The target is ADP-ribosyl cyclase/cyclic ADP-ribose hydrolase from Escallonia rubra.

Target sequence: MAASSSSTPPRWVYDVFLSFRGEDTRKNFVDHLYEALVARNIHTFKDDENLERGSSISPELLKAIEGSRFAIVIFSQNYASSSWCLDELVKIIECKNLGGLTTVLPVFYHVDPSDVRKQTGSFAKALEYHDRSKVSSWRQALTEAANTSGWDVKTLANG

Starting minibinder sequence: MKNFEERLKKLEEKGNNRALIITKILREIVISAAAQIAEFLIEELEKQGGKNLEELKKKIEEEAEENKEKNMKKQFEVLDKIEKEIEKKEKKQ

Predicted starting complex, target first:
Amino acid sequence: MAASSSSTPPRWVYDVFLSFRGEDTRKNFVDHLYEALVARNIHTFKDDENLERGSSISPELLKAIEGSRFAIVIFSQNYASSSWCLDELVKIIECKNLGGLTTVLPVFYHVDPSDVRKQTGSFAKALEYHDRSKVSSWRQALTEAANTSGWDVKTLANG
Amino acid sequence: MKNFEERLKKLEEKGNNRALIITKILREIVISAAAQIAEFLIEELEKQGGKNLEELKKKIEEEAEENKEKNMKKQFEVLDKIEKEIEKKEKKQ
């Protein structure tokens, strides 16, 4: 019996959407994660070179967020230095809260989860230099994402 | 087994670069974490029908705790390999 989908929402286009700061994480973590996901036939959106295109999220990026089952957010030292990453995170959290995404999976790459949750350390510094009209929504998105349990990827060579 | 720092210090005393050893160990931990995340997602994506959000949160917490233990084990495994490679080079002299 063929399945009817005329009264149901479209299926997800991606299994996973990756949100990350490329300068911090691409070669040392995100490429490894992407390869592991793809090798296991997990359909993954990775926006390599498009994060710095302009002041607004492209329709293609928004469609990818809205069409993903999971979002993995890789927090790193300079994640909040990009207002583009922060705008993307707000959209991811909005989609989750509206029932579009199943959940957000935070990864804490070389950052303390409490610094993300409370916007201290490098996150506090980054937010001081951004457009203050958006800071409240960005803080709320960071707190909500970091309140989800996730993977803590620490480096032993900080000293 | 739990005396990781002492073993690292002995390698450093033999003239090995501590920072390079630590960098290699951290890279392997990153690769292991990526694989763990991917395998967790495979299990969750294969499920059909309704999913209890609280059950998902609990599974994520369990996986995060297992990741900590796996990272500890991985750093000793990599240190073991490094020690063997150094010993092999010493025998070729």
């Amino acid at each position: 019996m063929a399945a009817s989908s005329s009264s149901t929402p479209p299926r997800w286009v991606y299994d996973v959407f990756l949100s990350f700061r490329g300068e911090d994480t691409r070669k040392n973590f995100v490429d490894h994660l992407y390869e592991a996901l793809v090798a296991r036939n997990i359909h993954t959106f990775k926006d390599d070179e498009n994060l710095e295109r302009g002041s607004s999220i492209s329709p293609e990026l928004l469609k990818a967020i809205e069409g993903s089952r999971f979002a993995i957010v890789i927090f790193s030292q300079n994640y909040a230095s990009s207002s583009w990453c922060l705008d993307e995170l707000v959209k991811i959290i909005e989609c989750k809260n509206l029932g579009g995404l199943t959940t957000v999976l935070p990864v804490f790459y070389h950052v303390d989860p409490s610094d993300v949750r409370k916007q201290t350390g490098s996150f506090a510094k980054a937010l001081e230099y951004h457009d203050r009209s958006k800071v409240s929504s960005w803080r709320q998105a960071l707190t909500e994402a970091a309140n989800t349990s996730g993977w803590d990827v620490k480096t032993l060579a900080n000293g | 087994m739990k005396n990781f720092e002492e073993r690292l210090k002995k390698l450093e005393e033999k003239g090995n670069n501590r920072a390079l050893i630590i960098t290699k160990i951290l890279r392997e931990i990153v690769i292991s974490a990526a694989a763990q995340i991917a395998e967790f997602l495979i299990e969750e994506l294969e499920k059909q029908g309704g999913k209890n959000l609280e059950e998902l949160k609990k599974k994520i917490e369990e996986e995060a705790e297992e990741n900590k233990e796996k990272n500890m084990k991985k750093q000793f495994e990599v240190l073991d390999k490094i020690e063997k490679e150094i010993e092999k080079k010493e025998k070729k002299q």

All the structures and changes in binding described here are computed predictions, not measurements.

## Design 1: I22F/A38L/F40M

These swaps reshape hydrophobic side chains on the binder's second helix. The starting binder has no reliable placement on the target, so the old residues have no clear partners. The predicted effect is negative. The variant cannot be placed reliably either, leaving no contacts to explain why.

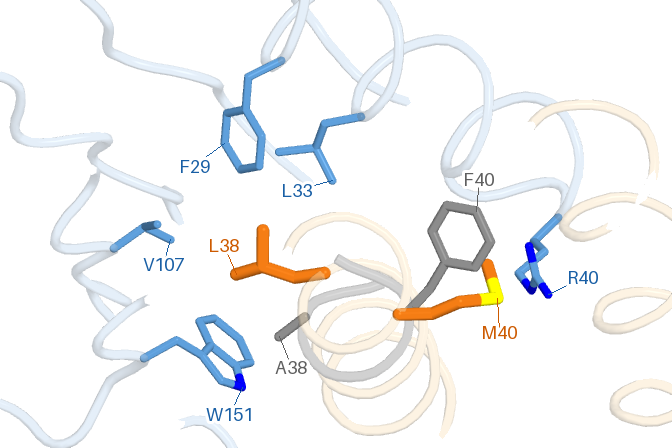
A38L/F40M near target F29, L33, R40, V107 and W151, with old side chains in gray, new ones in orange and target residues in blue. In every panel, a dashed line is a polar contact in that particular model; the text counts only contacts that most of the models share.

## Design 2: L26F/E39Y/E63W

Aromatic rings replace a leucine and a glutamate on helix 2 and a glutamate on helix 3, none with established contacts. This design is less likely to bind, by the model, than the starting sequence. Its position on the target stays uncertain, as does the cause.

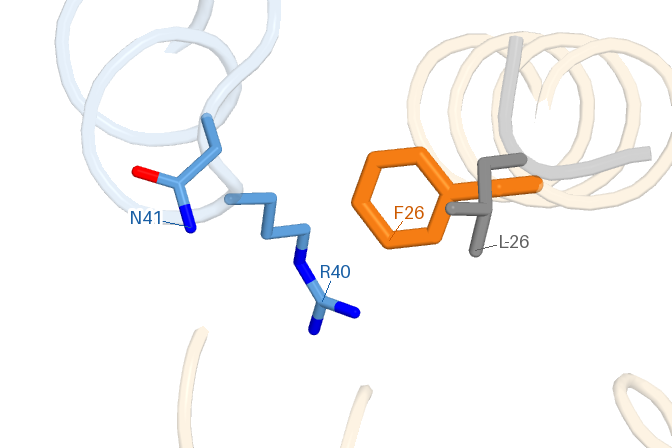
L26F with target R40 and N41, the old binder overlaid on the new pose.

## Design 3: F40I

Binder F40, with no assignable partner, trades its ring for a smaller, branched side chain. The swap is expected to hurt. Losing aromatic surface may matter, but without a trustworthy pose that is a guess.

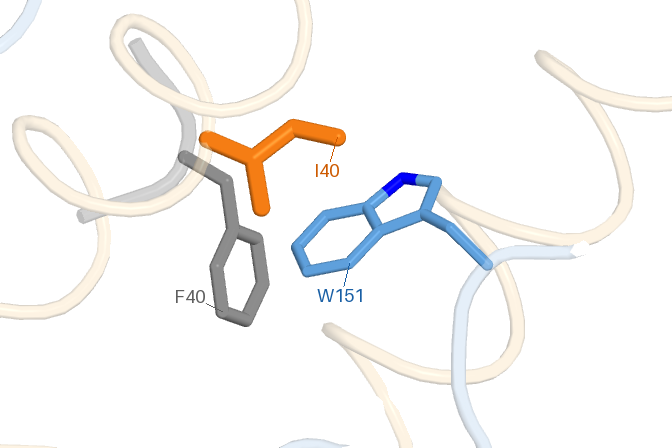
F40I beside target W151.

## Design 4: N67K

On helix 3, binder N67, whose contacts are also unresolved, becomes a longer, positively charged lysine. The modelled interaction gets weaker. No dependable pose emerges to suggest a reason, and the starting binder remains the parent sequence.

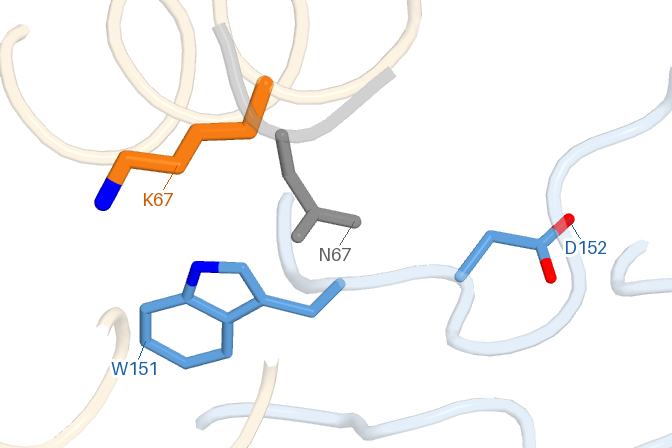
N67K with target W151 and D152.

## Design 5: I22K

Lysine replaces the hydrophobic I22 on binder helix 2, another residue without defined contacts. The predicted effect is positive, and I22K enters the parent sequence.

The binder now has a credible position on the target, yet K22 makes no lasting contact there. Direct contacts therefore do not explain the gain.

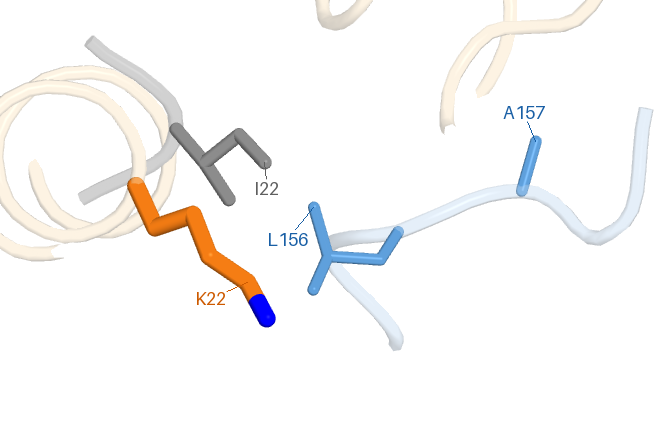
I22K near target L156 and A157.

## Design 6: L45R

Binder L45, on helix 2, nestles against target D15, I42, R69 and F70, and its backbone hydrogen-bonds to R69. Putting arginine here is expected to hurt, so leucine stays.

R45 forms a salt bridge with target D15 and a hydrogen bond to the backbone of target N41, but gives up leucine's packing. The polar links probably cannot repay the loss of a snug nonpolar fit.

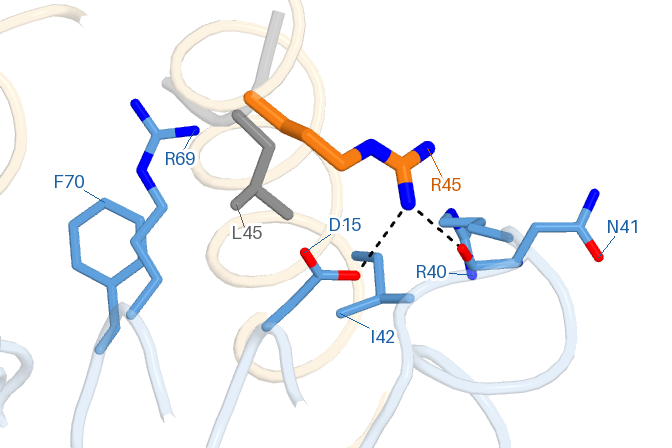
L45R among target D15, N41, I42, R69 and F70.

## Design 7: L26D/Q48D

Aspartate replaces both binder L26, which rests on target T155 from helix 2, and loop residue Q48, which only grazes target R69. The modelled interaction gets stronger, and both swaps are kept.

D26 touches target T155 and L156 and hydrogen-bonds to the backbone of L156 and A157. Binder I25 also reaches L156, while binder Q75 loses its bond to that residue's backbone. D48 remains at the fringe. A carboxylate suits exposed backbone amides in a loop, making D26 the likelier contributor, though neither swap is tested alone.

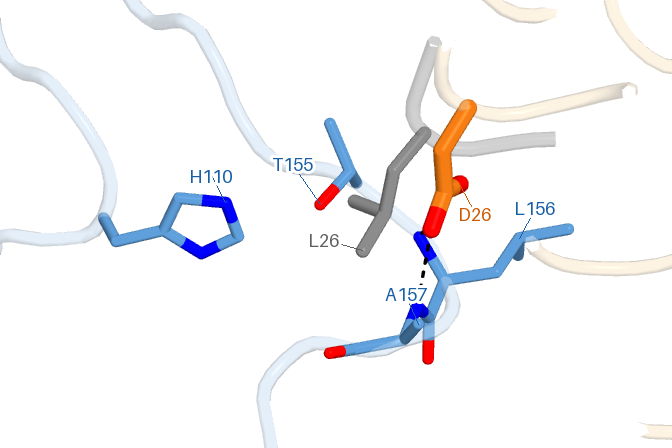
L26D with target H110, T155, L156 and A157.

## Design 8: I60L

Binder I60, on helix 3, touches target L105. Leucine is the same size but branches farther from the backbone. By the model, this design is more likely to bind, and it becomes the parent sequence.

L60 keeps target L105 and adds S149 and W151. Binder E63 gains a hydrogen bond to W151, while binder E61 loses touch with S149. Leucine's shape seems to fit better beside the tryptophan ring.

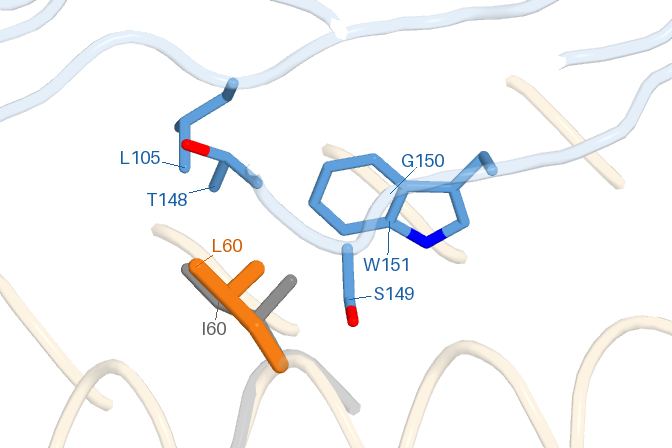
I60L with target L105, S149 and W151.

## Design 9: L56I

One turn away, binder L56 leans on target T103. Changing it to isoleucine leaves the modelled interaction about the same, and the swap is not kept.

I56 meets target F70 instead, and binder F40 picks up target L105. Meanwhile, binder I31 and A34 lose target H32, and binder E63 loses its bond to target W151. The gains and losses may simply cancel.

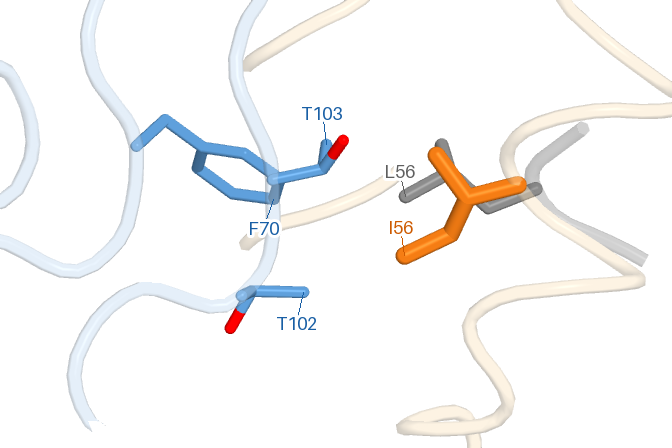
L56I near target F70, T102 and T103.

## Design 10: I37Y

Binder I37 sits on helix 2 against target L33 and W151. Tyrosine brings a larger ring with a polar tip. The predicted effect is strongly negative, so the parent sequence stands.

The binder adopts a different pose, with Y37 against target L156. The original hydrophobic site likely has too little room for tyrosine.

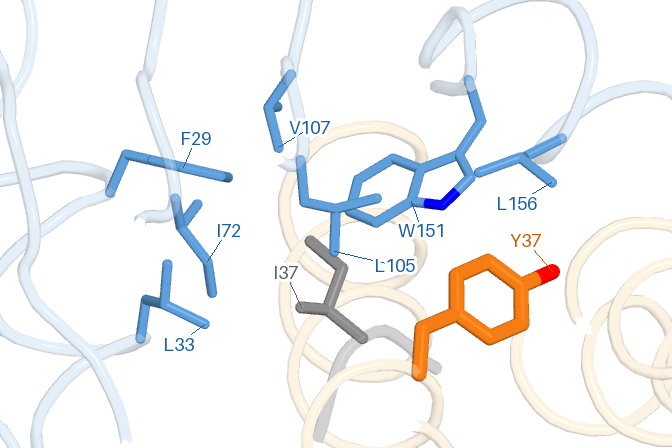
I37Y with target F29, L33, W151 and L156.

## Design 11: V30L/E39D/N71Q

On binder helix 2, V30 contacts target F29 and H32, while E39 lies along target R40 and forms a salt bridge with it. On helix 3, N71 hydrogen-bonds to the backbone of target D152. Together, these conservative swaps are expected to help, and all three carry forward.

L30 keeps its partners and extends to target T155. D39 retains the salt bridge without the packing, and Q71 retains the backbone bond. Leucine's extra reach is a plausible reason, but the swaps cannot be credited separately.

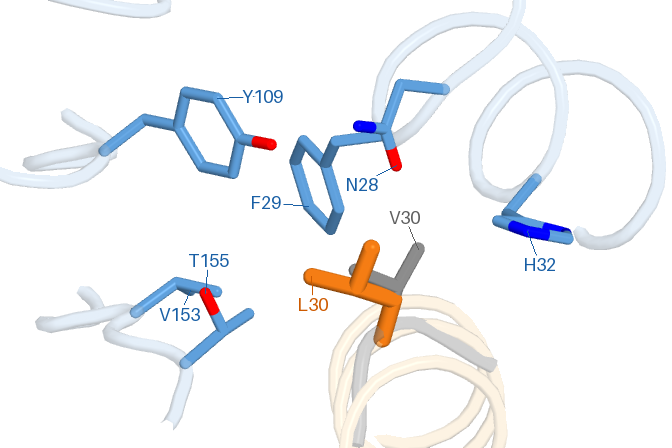
V30L among target F29, H32, V153 and T155.

## Design 12: K22I/L41I/L60I

In the parent sequence, binder K22 now touches target L156. Binder L41, on helix 2, meets target V16, F70 and L105, and binder L60 meets target L105, S149 and W151. With isoleucine at all three positions, the modelled interaction gets weaker, and the set is dropped.

I22 and I60 keep the same partners, while I41 trades target L105 for target I42. Elsewhere, binder I42 loses target R40, and binder L45 and E63 lose their hydrogen bonds to target R69 and W151, respectively. Undoing I60L is a reasonable suspect, since the E63 bond arrived with that swap.

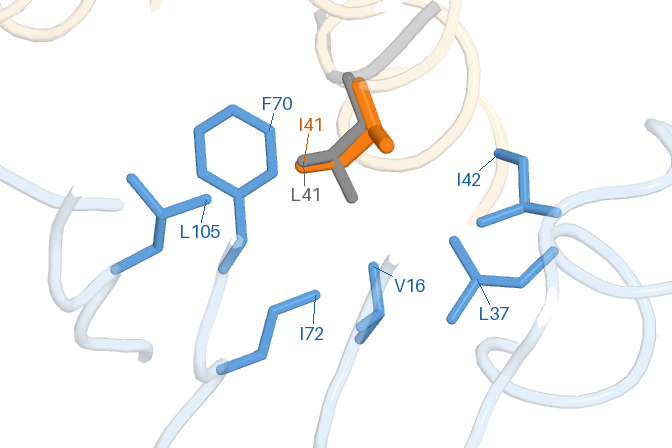
L41I with target V16, I42, F70 and L105.

## Design 13: L41I

This design changes only binder L41, the residue against target V16, F70 and L105. The predicted effect is neutral, and leucine is retained.

I41 exchanges target V16 for target I42. Binder I42 again loses target R40, and binder L45 its bond to target R69. Those losses appear tolerable, which points to the other swaps in design 12, or their combination, as the source of its decline.

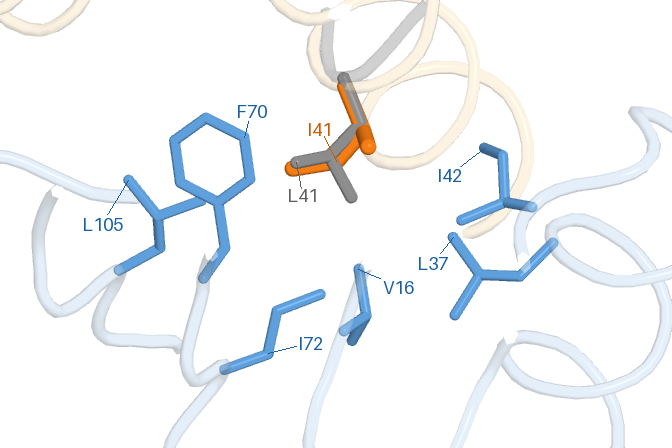
L41I among target V16, L37, I42, F70, I72 and L105.

## Design 14: K22I/L41I/E44L

The swaps at binder K22, beside target L156, and binder L41, beside target V16, F70 and L105, now come with E44L. That helix 2 glutamate touches target F70 and bonds through its backbone to target R69. The design is about as likely to bind as the parent sequence, by the model, and is not adopted.

I22 contacts target L156 and A157, and I41 contacts target V16, L37, I42 and I72. L44 stays on F70, but neither it nor binder L45 bonds to R69. Unless E44L masks a cost, K22I/L41I seems harmless, strengthening the case against L60I.

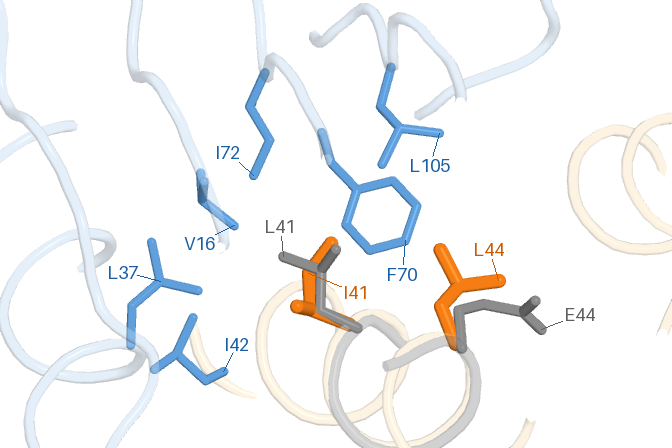
L41I/E44L with target V16, L37, I42, F70 and I72.

## Design 15: G49N

Binder G49 lies in the loop between helices 2 and 3, just brushing target R69. Asparagine is expected to make little difference, so glycine stays. N49 finds no consistent target partner, suggesting that this position adds little to the interface.

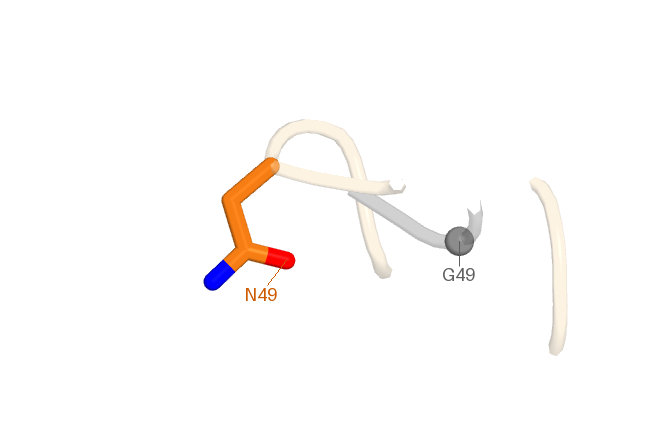
G49N, with the old binder overlaid on the new pose and no target residue close enough to draw.

## Design 16: K22F/L41W/L45Y

Aromatics replace three binder residues: K22 at target L156, L41 at target V16, F70 and L105, and L45 at target D15, I42, R69 and F70. The modelled interaction gets much weaker, and the swaps are discarded.

The binder can no longer be placed with confidence. Crowding at the two leucine sites is a likely cause, although no single swap can be blamed.

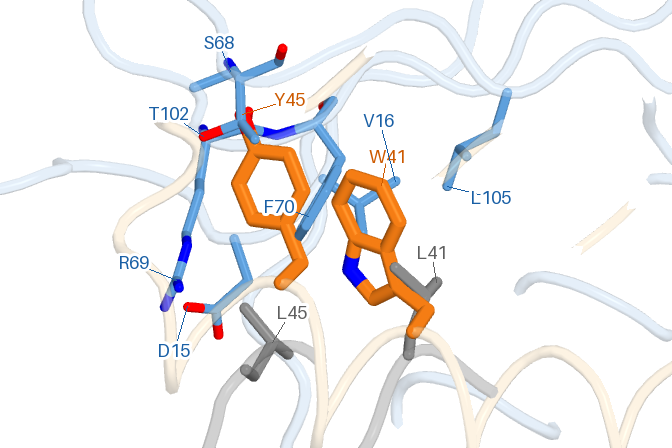
L41W/L45Y overlaid on the parent's pose, with target D15, V16, R69, F70 and L105.

## What this target wants

The best sequence is design 11, carrying I22K/L26D/V30L/E39D/Q48D/I60L/N71Q. It has a confidently predicted interface and is far more likely to bind, by the model, than the starting binder.

Final sequence: MKNFEERLKKLEEKGNNRALIKTKIDREILISAAAQIADFLIEELEKDGGKNLEELKKKLEEEAEENKEKQMKKQFEVLDKIEKEIEKKEKKQ

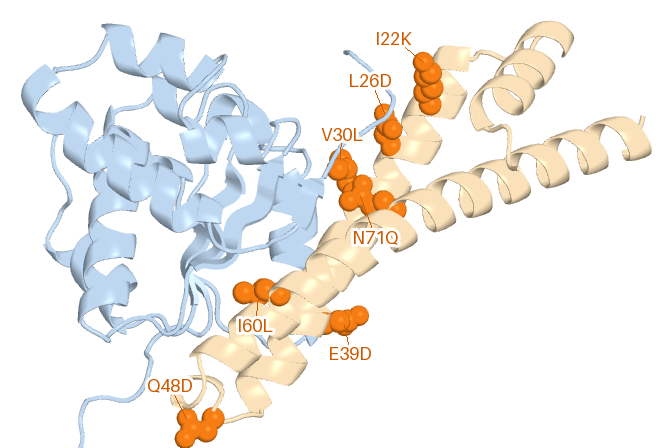
The final complex, with the target in pale blue, the binder in pale orange and side chains that differ from the start as orange spheres.

The predictions favor a stripe of medium-sized aliphatic side chains along binder helix 2. L30 covers target F29, H32 and T155, and I37 fits against target L33 and W151. L41 and L45 fill the patch around target F70. From helix 3, position 60 meets target L105, S149 and W151, with leucine preferred to isoleucine. Binder positions 41 and 56 accept either.

Around this core, the favored design places polar groups where they have partners. Binder D26 bonds to the backbone of target L156 and A157, and binder D39 pairs with target R40. Binder E63 bonds to target W151, while binder N67 and Q71 engage the backbone of target D152.

The predictions argue against tyrosine at binder position 37, arginine at 45 even with its salt bridge, and aromatics introduced together at 22, 41 and 45. They favor a close aliphatic fit over added bulk in the core, with hydrogen bonds and charge pairing at its edges.